The target is the FAD-binding FR-type domain of the probable dihydroorotate dehydrogenase B (NAD(+)) electron transfer subunit from Methanocaldococcus jannaschii.

Target sequence: EKPVICRIKEIIEESPTVKTFVVDKDFDFKPGQFAMLWLPGVDEKPFGFSSKNSFSVARVGEFTKKMHELKEGDIIGVRGPYGTYFEP

Starting nanobody, numbered sequentially along its chain: QVQLVESGGGLAQAGGSLRLSCAASGRLSGIEQMAWFRQPPGKEREFVAAGAWSGDSTYYADSVKGRFTISRDNAKNTVYLQMNSLKPEDTAVYYCAALKSVLGNRHPLDMYWGQGTQVTVSS

The two are predicted to dock like this:
Amino acid sequence: EKPVICRIKEIIEESPTVKTFVVDKDFDFKPGQFAMLWLPGVDEKPFGFSSKNSFSVARVGEFTKKMHELKEGDIIGVRGPYGTYFEP
Amino acid sequence: QVQLVESGGGLAQAGGSLRLSCAASGRLSGIEQMAWFRQPPGKEREFVAAGAWSGDSTYYADSVKGRFTISRDNAKNTVYLQMNSLKPEDTAVYYCAALKSVLGNRHPLDMYWGQGTQVTVSS
Repeated sequence: EKPVICRIKEIIEESPTVKTFVVDKDFDFKPGQFAMLWLPGVDEKPFGFSSKNSFSVARVGEFTKKMHELKEGDIIGVRGPYGTYFEP
Repeated sequence: QVQLVESGGGLAQAGGSLRLSCAASGRLSGIEQMAWFRQPPGKEREFVAAGAWSGDSTYYADSVKGRFTISRDNAKNTVYLQMNSLKPEDTAVYYCAALKSVLGNRHPLDMYWGQGTQVTVSS
């Protein structure tokens, strides 16, 4: 399964260590699901959704440090939503 | 840390069945769900199935829905993937993964991978 190629539309600095990345594609996720975020040439890691088109990333390691170096207009890959979810 | 060891792979004929196992050990507290991914030859890894660590919630990729079943044995800390009606396109290295959330689902999630087990389906 190929990742969906997304362009970053907006980066919101939530705190000195947390950024929210808003992308140009929507994902129909259910609460509790995750996506695999892919940085070309680097790695792929799981994240929960902050919204249908956004992911919040705390800078805690090598992958997330590289995520924090991204700029508006940069490309990431997204696979998902995956995983179990909360049902009413 | 969480250690995951897959087993049960091998050679099967189209239409046949295999059952994969994933034994989990180490620090298992905080695991929210277990998942299976697979990597076909020359292709990127893709999601197959997930099951909640607690309860009976499951989620399947469309390509395996109705053919594969994820289950678990809590006493053995082992997750299974029952693969029925196998097709040549199911040929891949299958990876078990565990997802932990620390401090109430804060992002990013922690993910632990096994080493993989080869499944080959021939016609």

All structures and binding effects described here, however credible, are computed rather than measured.

The first candidate changes alanine 50 to valine and alanine 52 to valine in the binder's CDR2, for a large predicted loss. In the starting design, Ala50 rests on the target's Gly83 and Ala52 grazes its Thr84. The variant cannot be placed reliably on the target, perhaps because branched side chains fit poorly so near this loop.

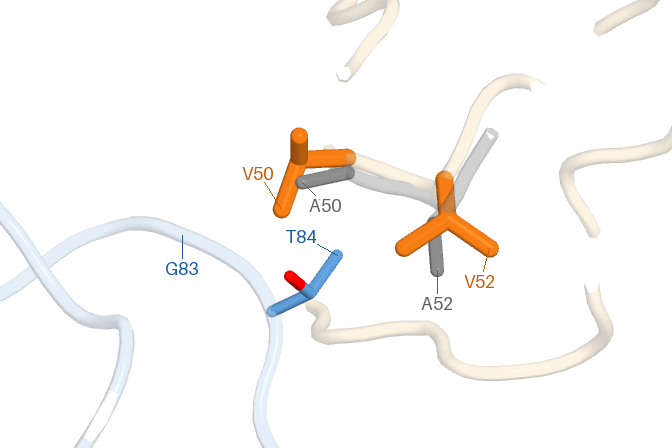
Alanine 50 to valine and alanine 52 to valine near Gly83 and Thr84, with old side chains gray, new ones orange and target residues blue. Here and below, any dashes link polar atoms that lie close in one sampled model; the description keeps to bonds found in a majority of the models.

Swapping tyrosine 59 to arginine, leucine 99 to phenylalanine and proline 108 to arginine is expected to hurt severely. The binder's Tyr59 originally lies against target Tyr82, Gly83 and Tyr85, its Leu99 against Phe34, and its Pro108 against Phe47, Val60 and Thr64. No dependable pose emerges, and the new positive charges may be ill suited to these largely nonpolar surfaces.

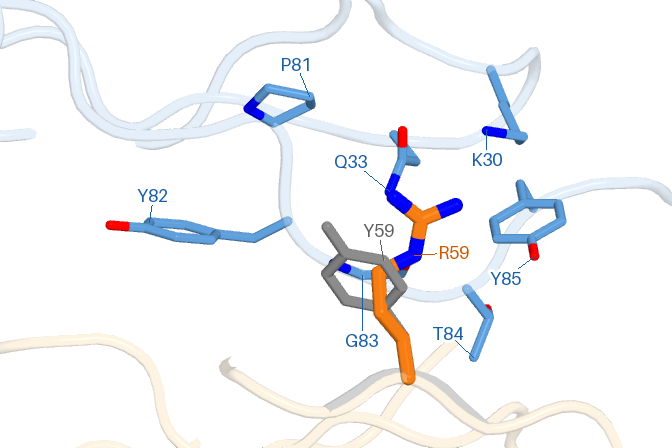
Tyrosine 59 to arginine, overlaid on the earlier pose, near target Tyr82, Gly83 and Tyr85.

With alanine 52 to glutamine and methionine 111 to valine, the next candidate is inferior by the score. The binder's Met111 spans a hydrophobic patch formed by target Phe34, Met36 and Pro46. Valine may be too short to cover it, although the new pose is uncertain and Gln52 could share the blame.

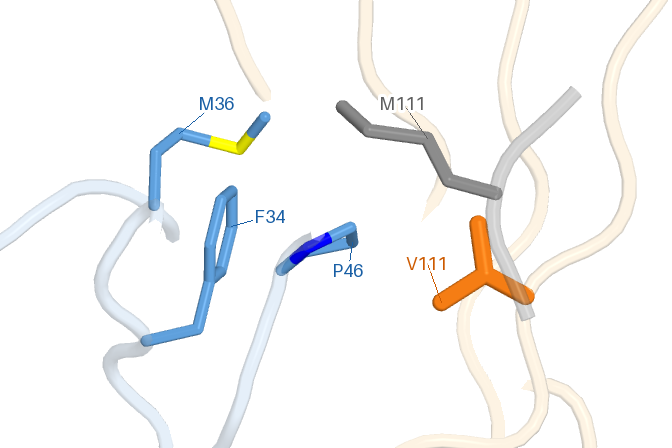
Methionine 111 to valine beside target Phe34, Met36 and Pro46.

Changing serine 57 to isoleucine and leucine 109 to glutamine is predicted to be very damaging. The binder's Ser57 meets target Thr84, while its Leu109 covers Phe34 and Pro46 and forms a main-chain hydrogen bond with the latter. The variant has no trustworthy placement, but burying a polar amide where leucine sat is a plausible cost.

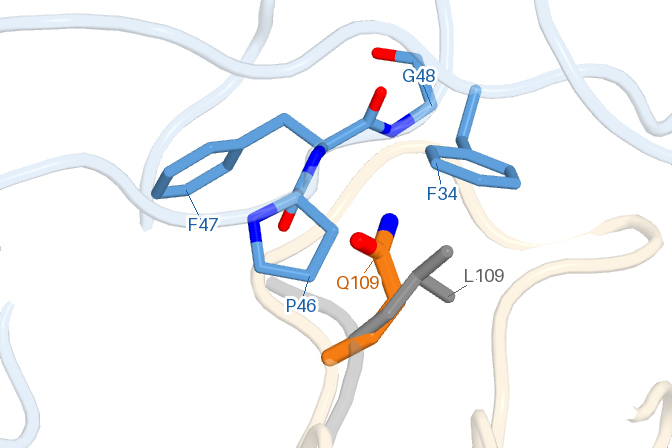
Leucine 109 to glutamine among target Phe34, Pro46, Phe47 and Gly48.

In CDR3, valine 102 to isoleucine and proline 108 to glutamine bring a large predicted gain. Where proline lay against target Phe47, Val60 and Thr64, Gln108 hydrogen-bonds to the backbone of Ser56 and Ala58 and rests against Val57 and Ala58. Its amide offers this strand hydrogen-bond donors that proline lacks. The binder's Ile102 only brushes target Val60, where valine had no stable contact, so glutamine seems the likelier cause, though neither swap is tested alone.

Nearby, the binder's Leu103 reaches target Val60 and its His107 pairs backbones with Gly48, while its Leu109 loses the hydrogen bond to Pro46. This candidate replaces the starting design as the current lead.

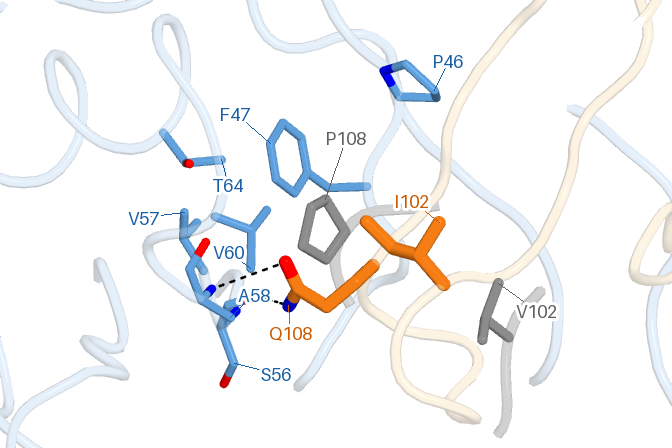
Proline 108 to glutamine and valine 102 to isoleucine, with target Phe47, Ser56, Val57, Ala58 and Val60.

Swapping arginine 106 to isoleucine and leucine 109 to serine leaves the design far inferior by the score. Binder position 106 loses its hold on target Phe86, and Ser109 merely skims Pro46, where leucine covered Phe34, Pro46 and Phe47. The binder's Leu103 and Gln108 also shed contacts, suggesting that these smaller side chains loosen the surrounding loop.

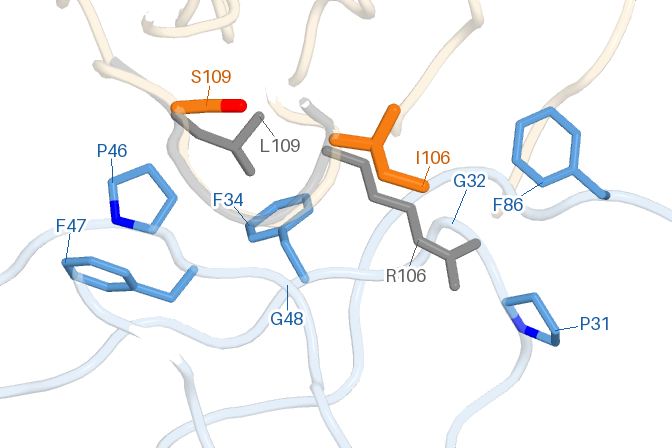
Arginine 106 to isoleucine and leucine 109 to serine, with target Phe34, Pro46, Phe47 and Phe86.

Together, leucine 99 to isoleucine, histidine 107 to threonine and methionine 111 to isoleucine are predicted to be advantageous. The binder's Thr107 keeps the backbone bond to target Gly48 and now also nestles against it. Its Ile99 stays on Phe34, and its Ile111 retains Met36 and Pro46 but leaves Phe34, as does framework Phe37. Elsewhere, binder Asp110 gains a salt bridge to target Lys45, and binder Glu44 meets Lys2. The β-branched residues may steady an extended CDR3, and all three swaps pass into the current lead.

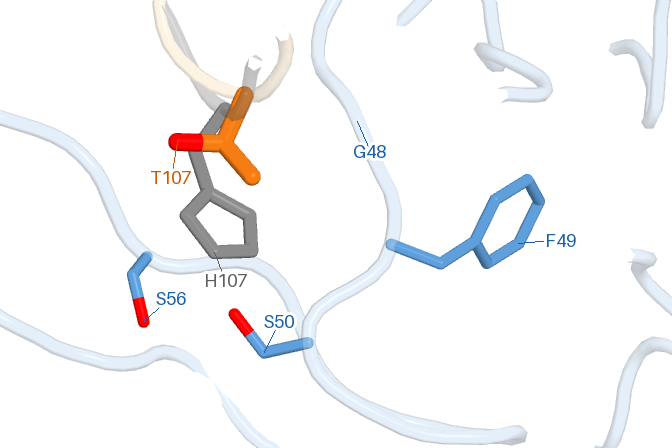
Histidine 107 to threonine near target Gly48, Phe49, Ser50 and Ser56.

The next candidate carries serine 57 to tyrosine and isoleucine 111 to threonine, at a heavy predicted loss. The binder's Ser57 had touched target Thr84, and its Ile111 Met36 and Pro46, but the new arrangement is unresolved. Threonine's hydroxyl may be unwelcome on that hydrophobic patch, or tyrosine may crowd the target's loop.

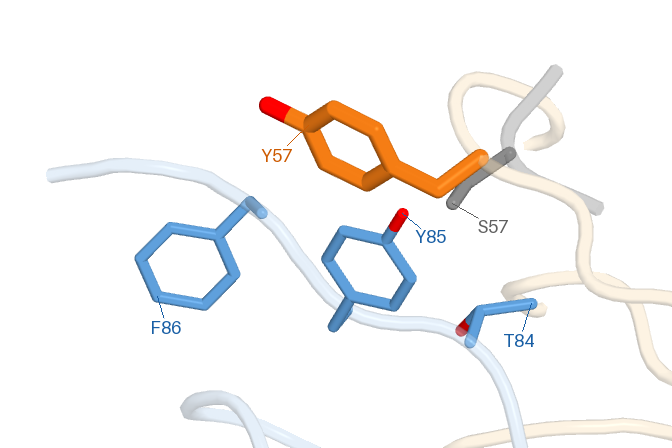
Serine 57 to tyrosine beside target Thr84, Tyr85 and Phe86.

Changing serine 57 to alanine and returning isoleucine 99 to leucine is predicted to be tolerated, with essentially no change. The binder's Ala57 still meets target Thr84, so the hydroxyl appears dispensable, and its Leu99 touches Pro46 as well as Phe34. Gains and losses elsewhere may cancel: binder Gln108, for example, reaches target Phe47 but gives up its bond to Ser56. Neither swap is retained.

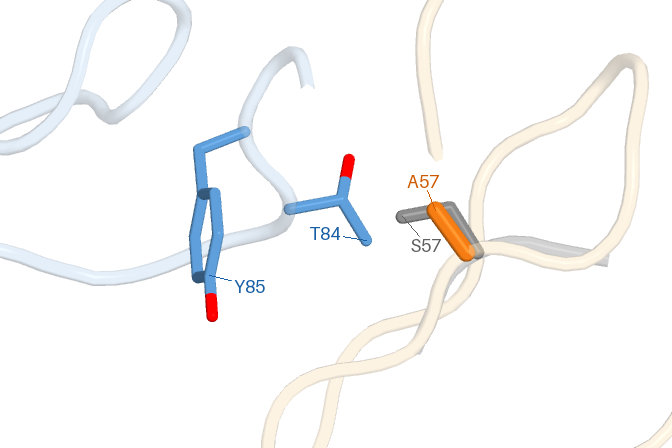
Serine 57 to alanine beside target Thr84 and Tyr85.

A candidate combining alanine 50 to histidine, tyrosine 59 to serine and isoleucine 111 to tryptophan is expected to hurt predicted binding greatly. It removes the binder's aromatic ring from target Tyr82, Gly83 and Tyr85, and puts bulky rings where smaller residues met Gly83, Met36 and Pro46. Without a reliable pose, lost packing and crowding both remain possible explanations.

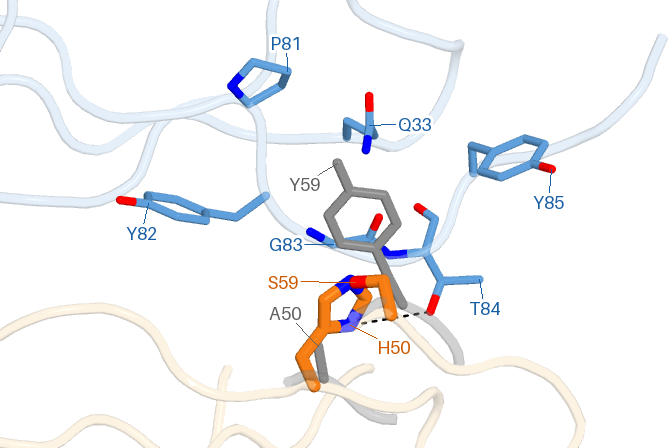
Alanine 50 to histidine and tyrosine 59 to serine along target Pro81 to Tyr85.

Glycine 51 to tyrosine, serine 57 to isoleucine and leucine 109 to phenylalanine produce a large predicted loss. The binder's Tyr51 and Ile57 meet target Thr84 much as their predecessors did, and its Phe109 keeps leucine's partners while restoring the backbone bond to Pro46. Binder Thr107 no longer presses on target Gly48, and Gln108 loses its bond to target Ser56, but other contacts appear. These changes do not account for so steep a decline.

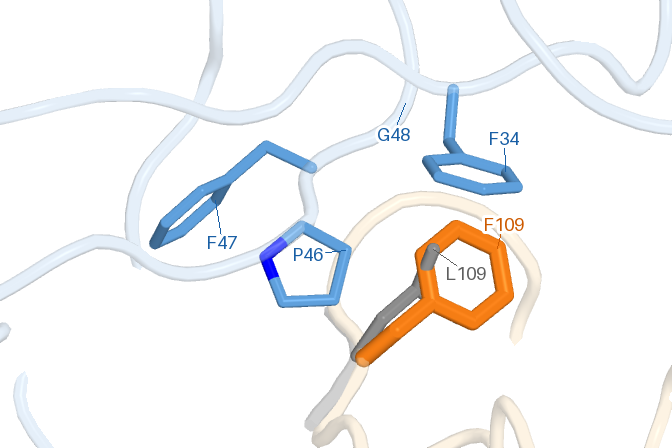
Leucine 109 to phenylalanine among target Phe34, Pro46, Phe47 and Gly48.

In CDR1, glutamate 32 to valine and glutamine 33 to asparagine are expected to help. Neither residue at binder position 32 makes a lasting target contact. The binder's Asn33 preserves the hydrogen bonds to the backbone and side chain of target Thr84, and now lies against that residue instead of Phe34 and Gly83.

The shorter amide may let the neighbouring CDR2 settle differently. Binder Ala52 closes on target Thr84 and binder Tyr59 bonds to the backbone of Pro81, although the binder's Phe37 and Ala50 ease away from Tyr82 and Gly83, respectively. Both swaps join the current lead, their separate contributions unknown.

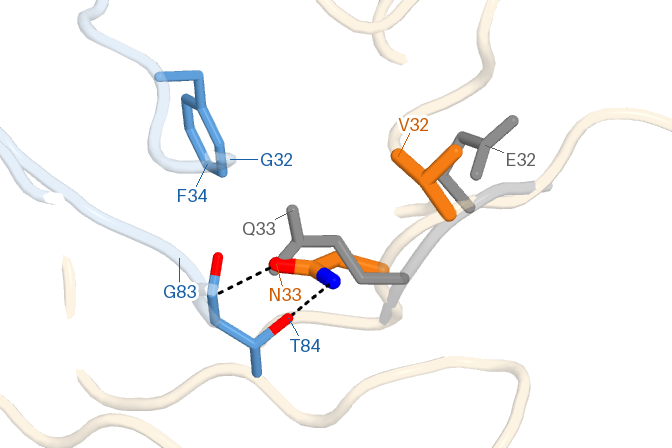
Glutamine 33 to asparagine and glutamate 32 to valine, with target Gly32, Phe34, Gly83 and Thr84.

Reverting asparagine 33 to glutamine while changing glutamine 108 to asparagine is predicted to be highly damaging. The binder's Gln33 recovers its former contacts. Its Asn108 still bonds to the backbone of target Ala58, but loses the bond to Ser56 and the packing against Val57 and Ala58. Since Gln33 served in earlier leads, much of the cost probably comes from an amide at 108 that is one methylene too short.

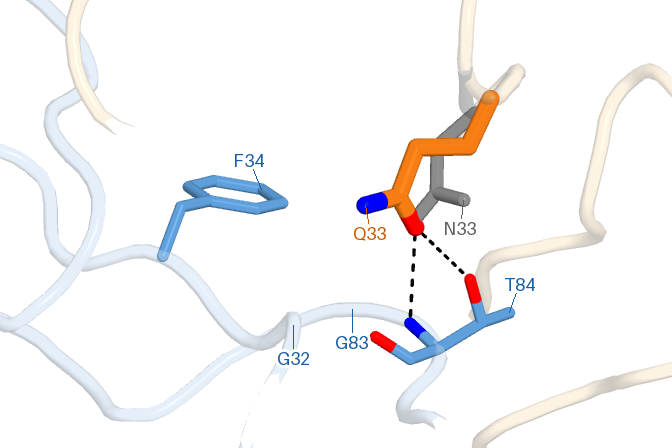
Asparagine 33 to glutamine near target Gly32, Phe34, Gly83 and Thr84.

With alanine 52 to leucine, tyrosine 59 to glutamine and isoleucine 99 to valine, the candidate is greatly inferior by the score. The binder's Leu52 stays on target Thr84, and its Val99 meets Pro46 as well as Phe34. Its Gln59 keeps Tyr82 and Gly83, bonding to the latter's backbone, but loses Tyr85 and the bond to Pro81. The missing ring may matter, as may repulsion between binder Arg45 and target Arg79, whose charges now lie close.

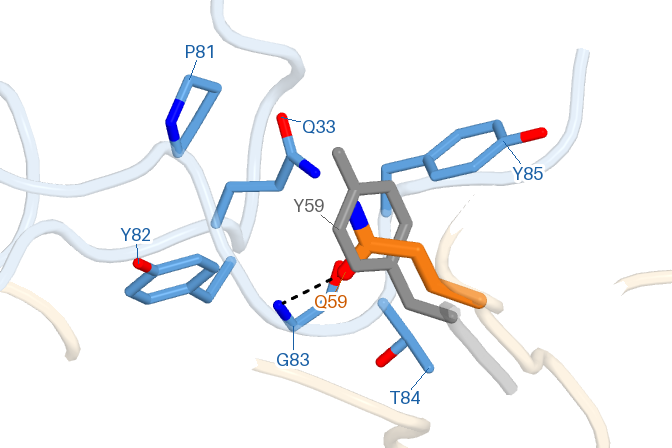
Tyrosine 59 to glutamine near target Pro81, Tyr82, Gly83 and Tyr85.

Swapping asparagine 33 to aspartate, alanine 50 to proline and glycine 51 to tyrosine gives a predicted loss. The binder's Asp33 reproduces asparagine's contacts with target Thr84, its Pro50 sits more closely on Gly83 and Thr84, and its Tyr51 remains peripheral. The cost may lie elsewhere: despite a new salt bridge from binder Glu44 to target Arg79, the binder's Arg45 and Tyr59 lose their hydrogen bonds to Arg79 and Pro81, and its Ser57 leaves Thr84.

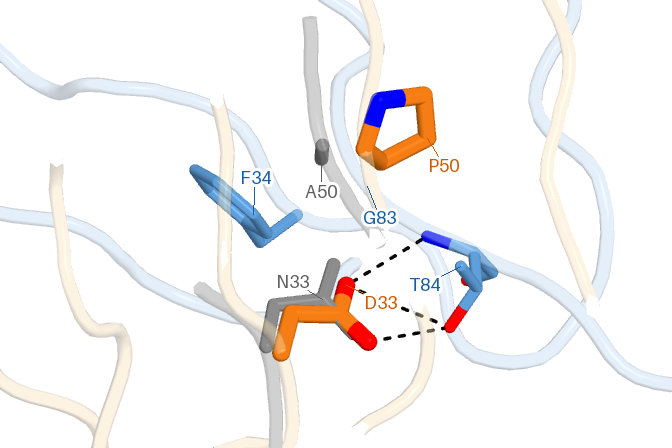
Asparagine 33 to aspartate and alanine 50 to proline, with target Phe34, Gly83 and Thr84.

Tyrosine 59 to glycine, isoleucine 99 to methionine and glutamine 108 to alanine are together expected to hurt badly. The swaps strip away the ring lying along target Tyr82, Gly83 and Tyr85 and the amide bonded to Ser56 and Ala58, and alter a partner of Phe34. Losing anchors in both CDR2 and CDR3 could explain why no convincing complex is found.

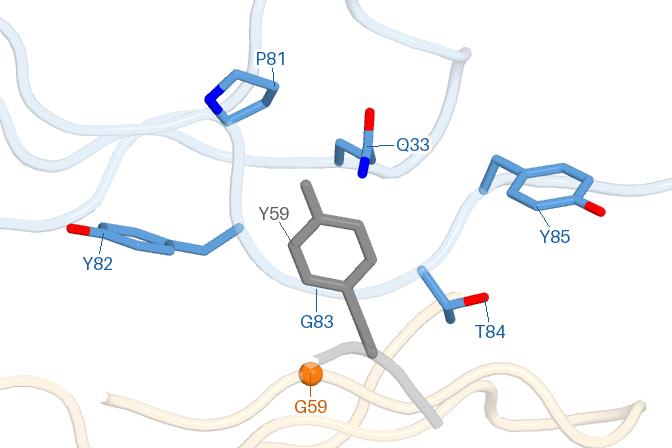
Tyrosine 59 to glycine near target Pro81, Tyr82, Gly83 and Tyr85.

Changing threonine 58 to tryptophan and isoleucine 111 to tyrosine is predicted to be severely damaging. In the current lead, Thr58 scarcely reaches target Thr84, while Ile111 fits against the target's Met36 and Pro46. The variant's placement is uncertain, but the result echoes the candidate with tryptophan at 111 and suggests limited room for a ring there.

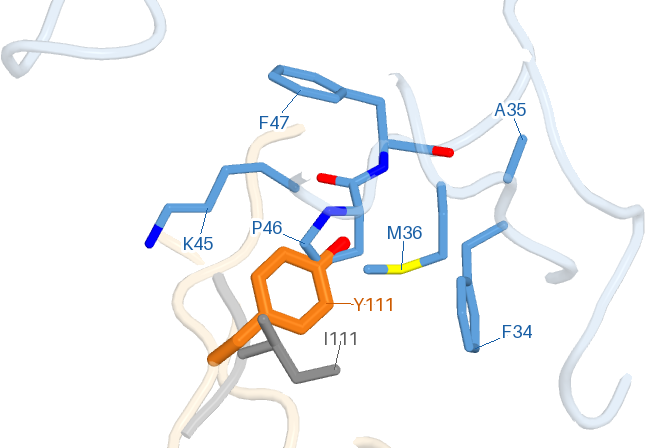
Isoleucine 111 to tyrosine, overlaid on the earlier pose, near target Phe34, Met36, Lys45 and Pro46.

The pairing of asparagine 33 to threonine with isoleucine 102 to leucine yields a large predicted loss. The binder's Leu102 brushes target Val60 just as isoleucine did, whereas its Thr33 loses the hydrogen bonds to Thr84 and makes only glancing contact. Threonine's hydroxyl probably cannot reach the partners that the amide engaged.

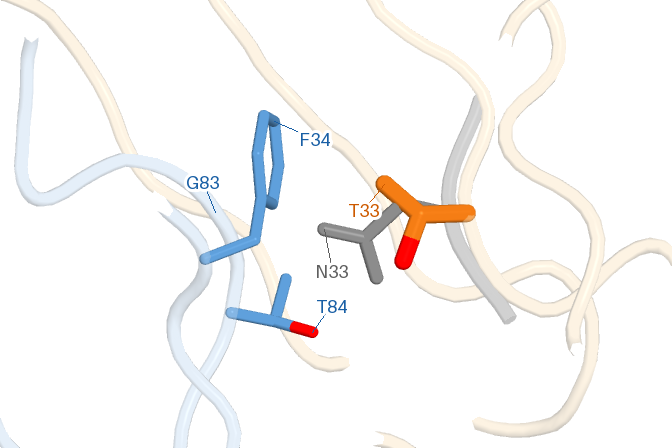
Asparagine 33 to threonine near target Phe34, Gly83 and Thr84.

The best design overall is therefore the lead carrying Val32, Asn33, Ile99, Ile102, Thr107, Gln108 and Ile111. It is far superior to the starting nanobody by the score, and its interface is modelled with confidence.

Final sequence: QVQLVESGGGLAQAGGSLRLSCAASGRLSGIVNMAWFRQPPGKEREFVAAGAWSGDSTYYADSVKGRFTISRDNAKNTVYLQMNSLKPEDTAVYYCAAIKSILGNRTQLDIYWGQGTQVTVSS

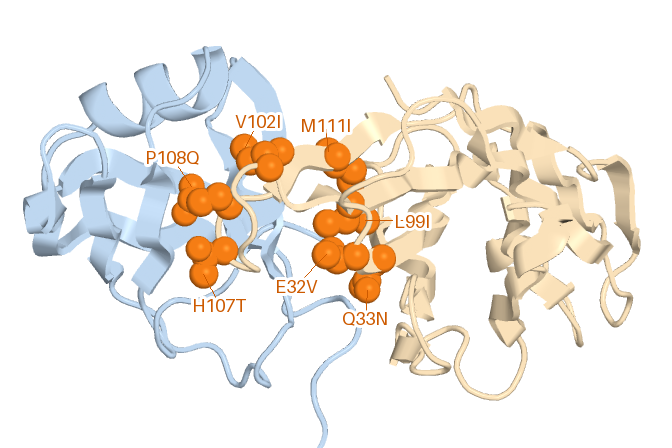
The whole final complex, with the target pale blue, the binder pale orange and side chains that differ from the start as orange spheres.

Against this target, the predictions favor hydrogen bonds to exposed backbone arranged around a hydrophobic centre. In CDR3, they favor glutamine at 108, long enough to reach target Ser56 and Ala58, supported by backbone pairing between binder Thr107 and target Gly48 and a salt bridge from binder Asp110 to Lys45. Medium-sized aliphatic residues suit the target's Phe34, Met36, Pro46 and Phe47: leucine at 109, isoleucine at 111, and either at 99. Along the target loop from Pro81 to Tyr85, the preferred binder has asparagine at 33, tyrosine at 59 and small residues at 50, 52 and 57.

The predictions disfavor a shortened side chain at 108, threonine at 33, removal of the ring at 59, polar or aromatic replacements at 109 and 111, and added bulk in CDR2. Because every candidate combines swaps, each of these preferences remains an inference about residues acting together.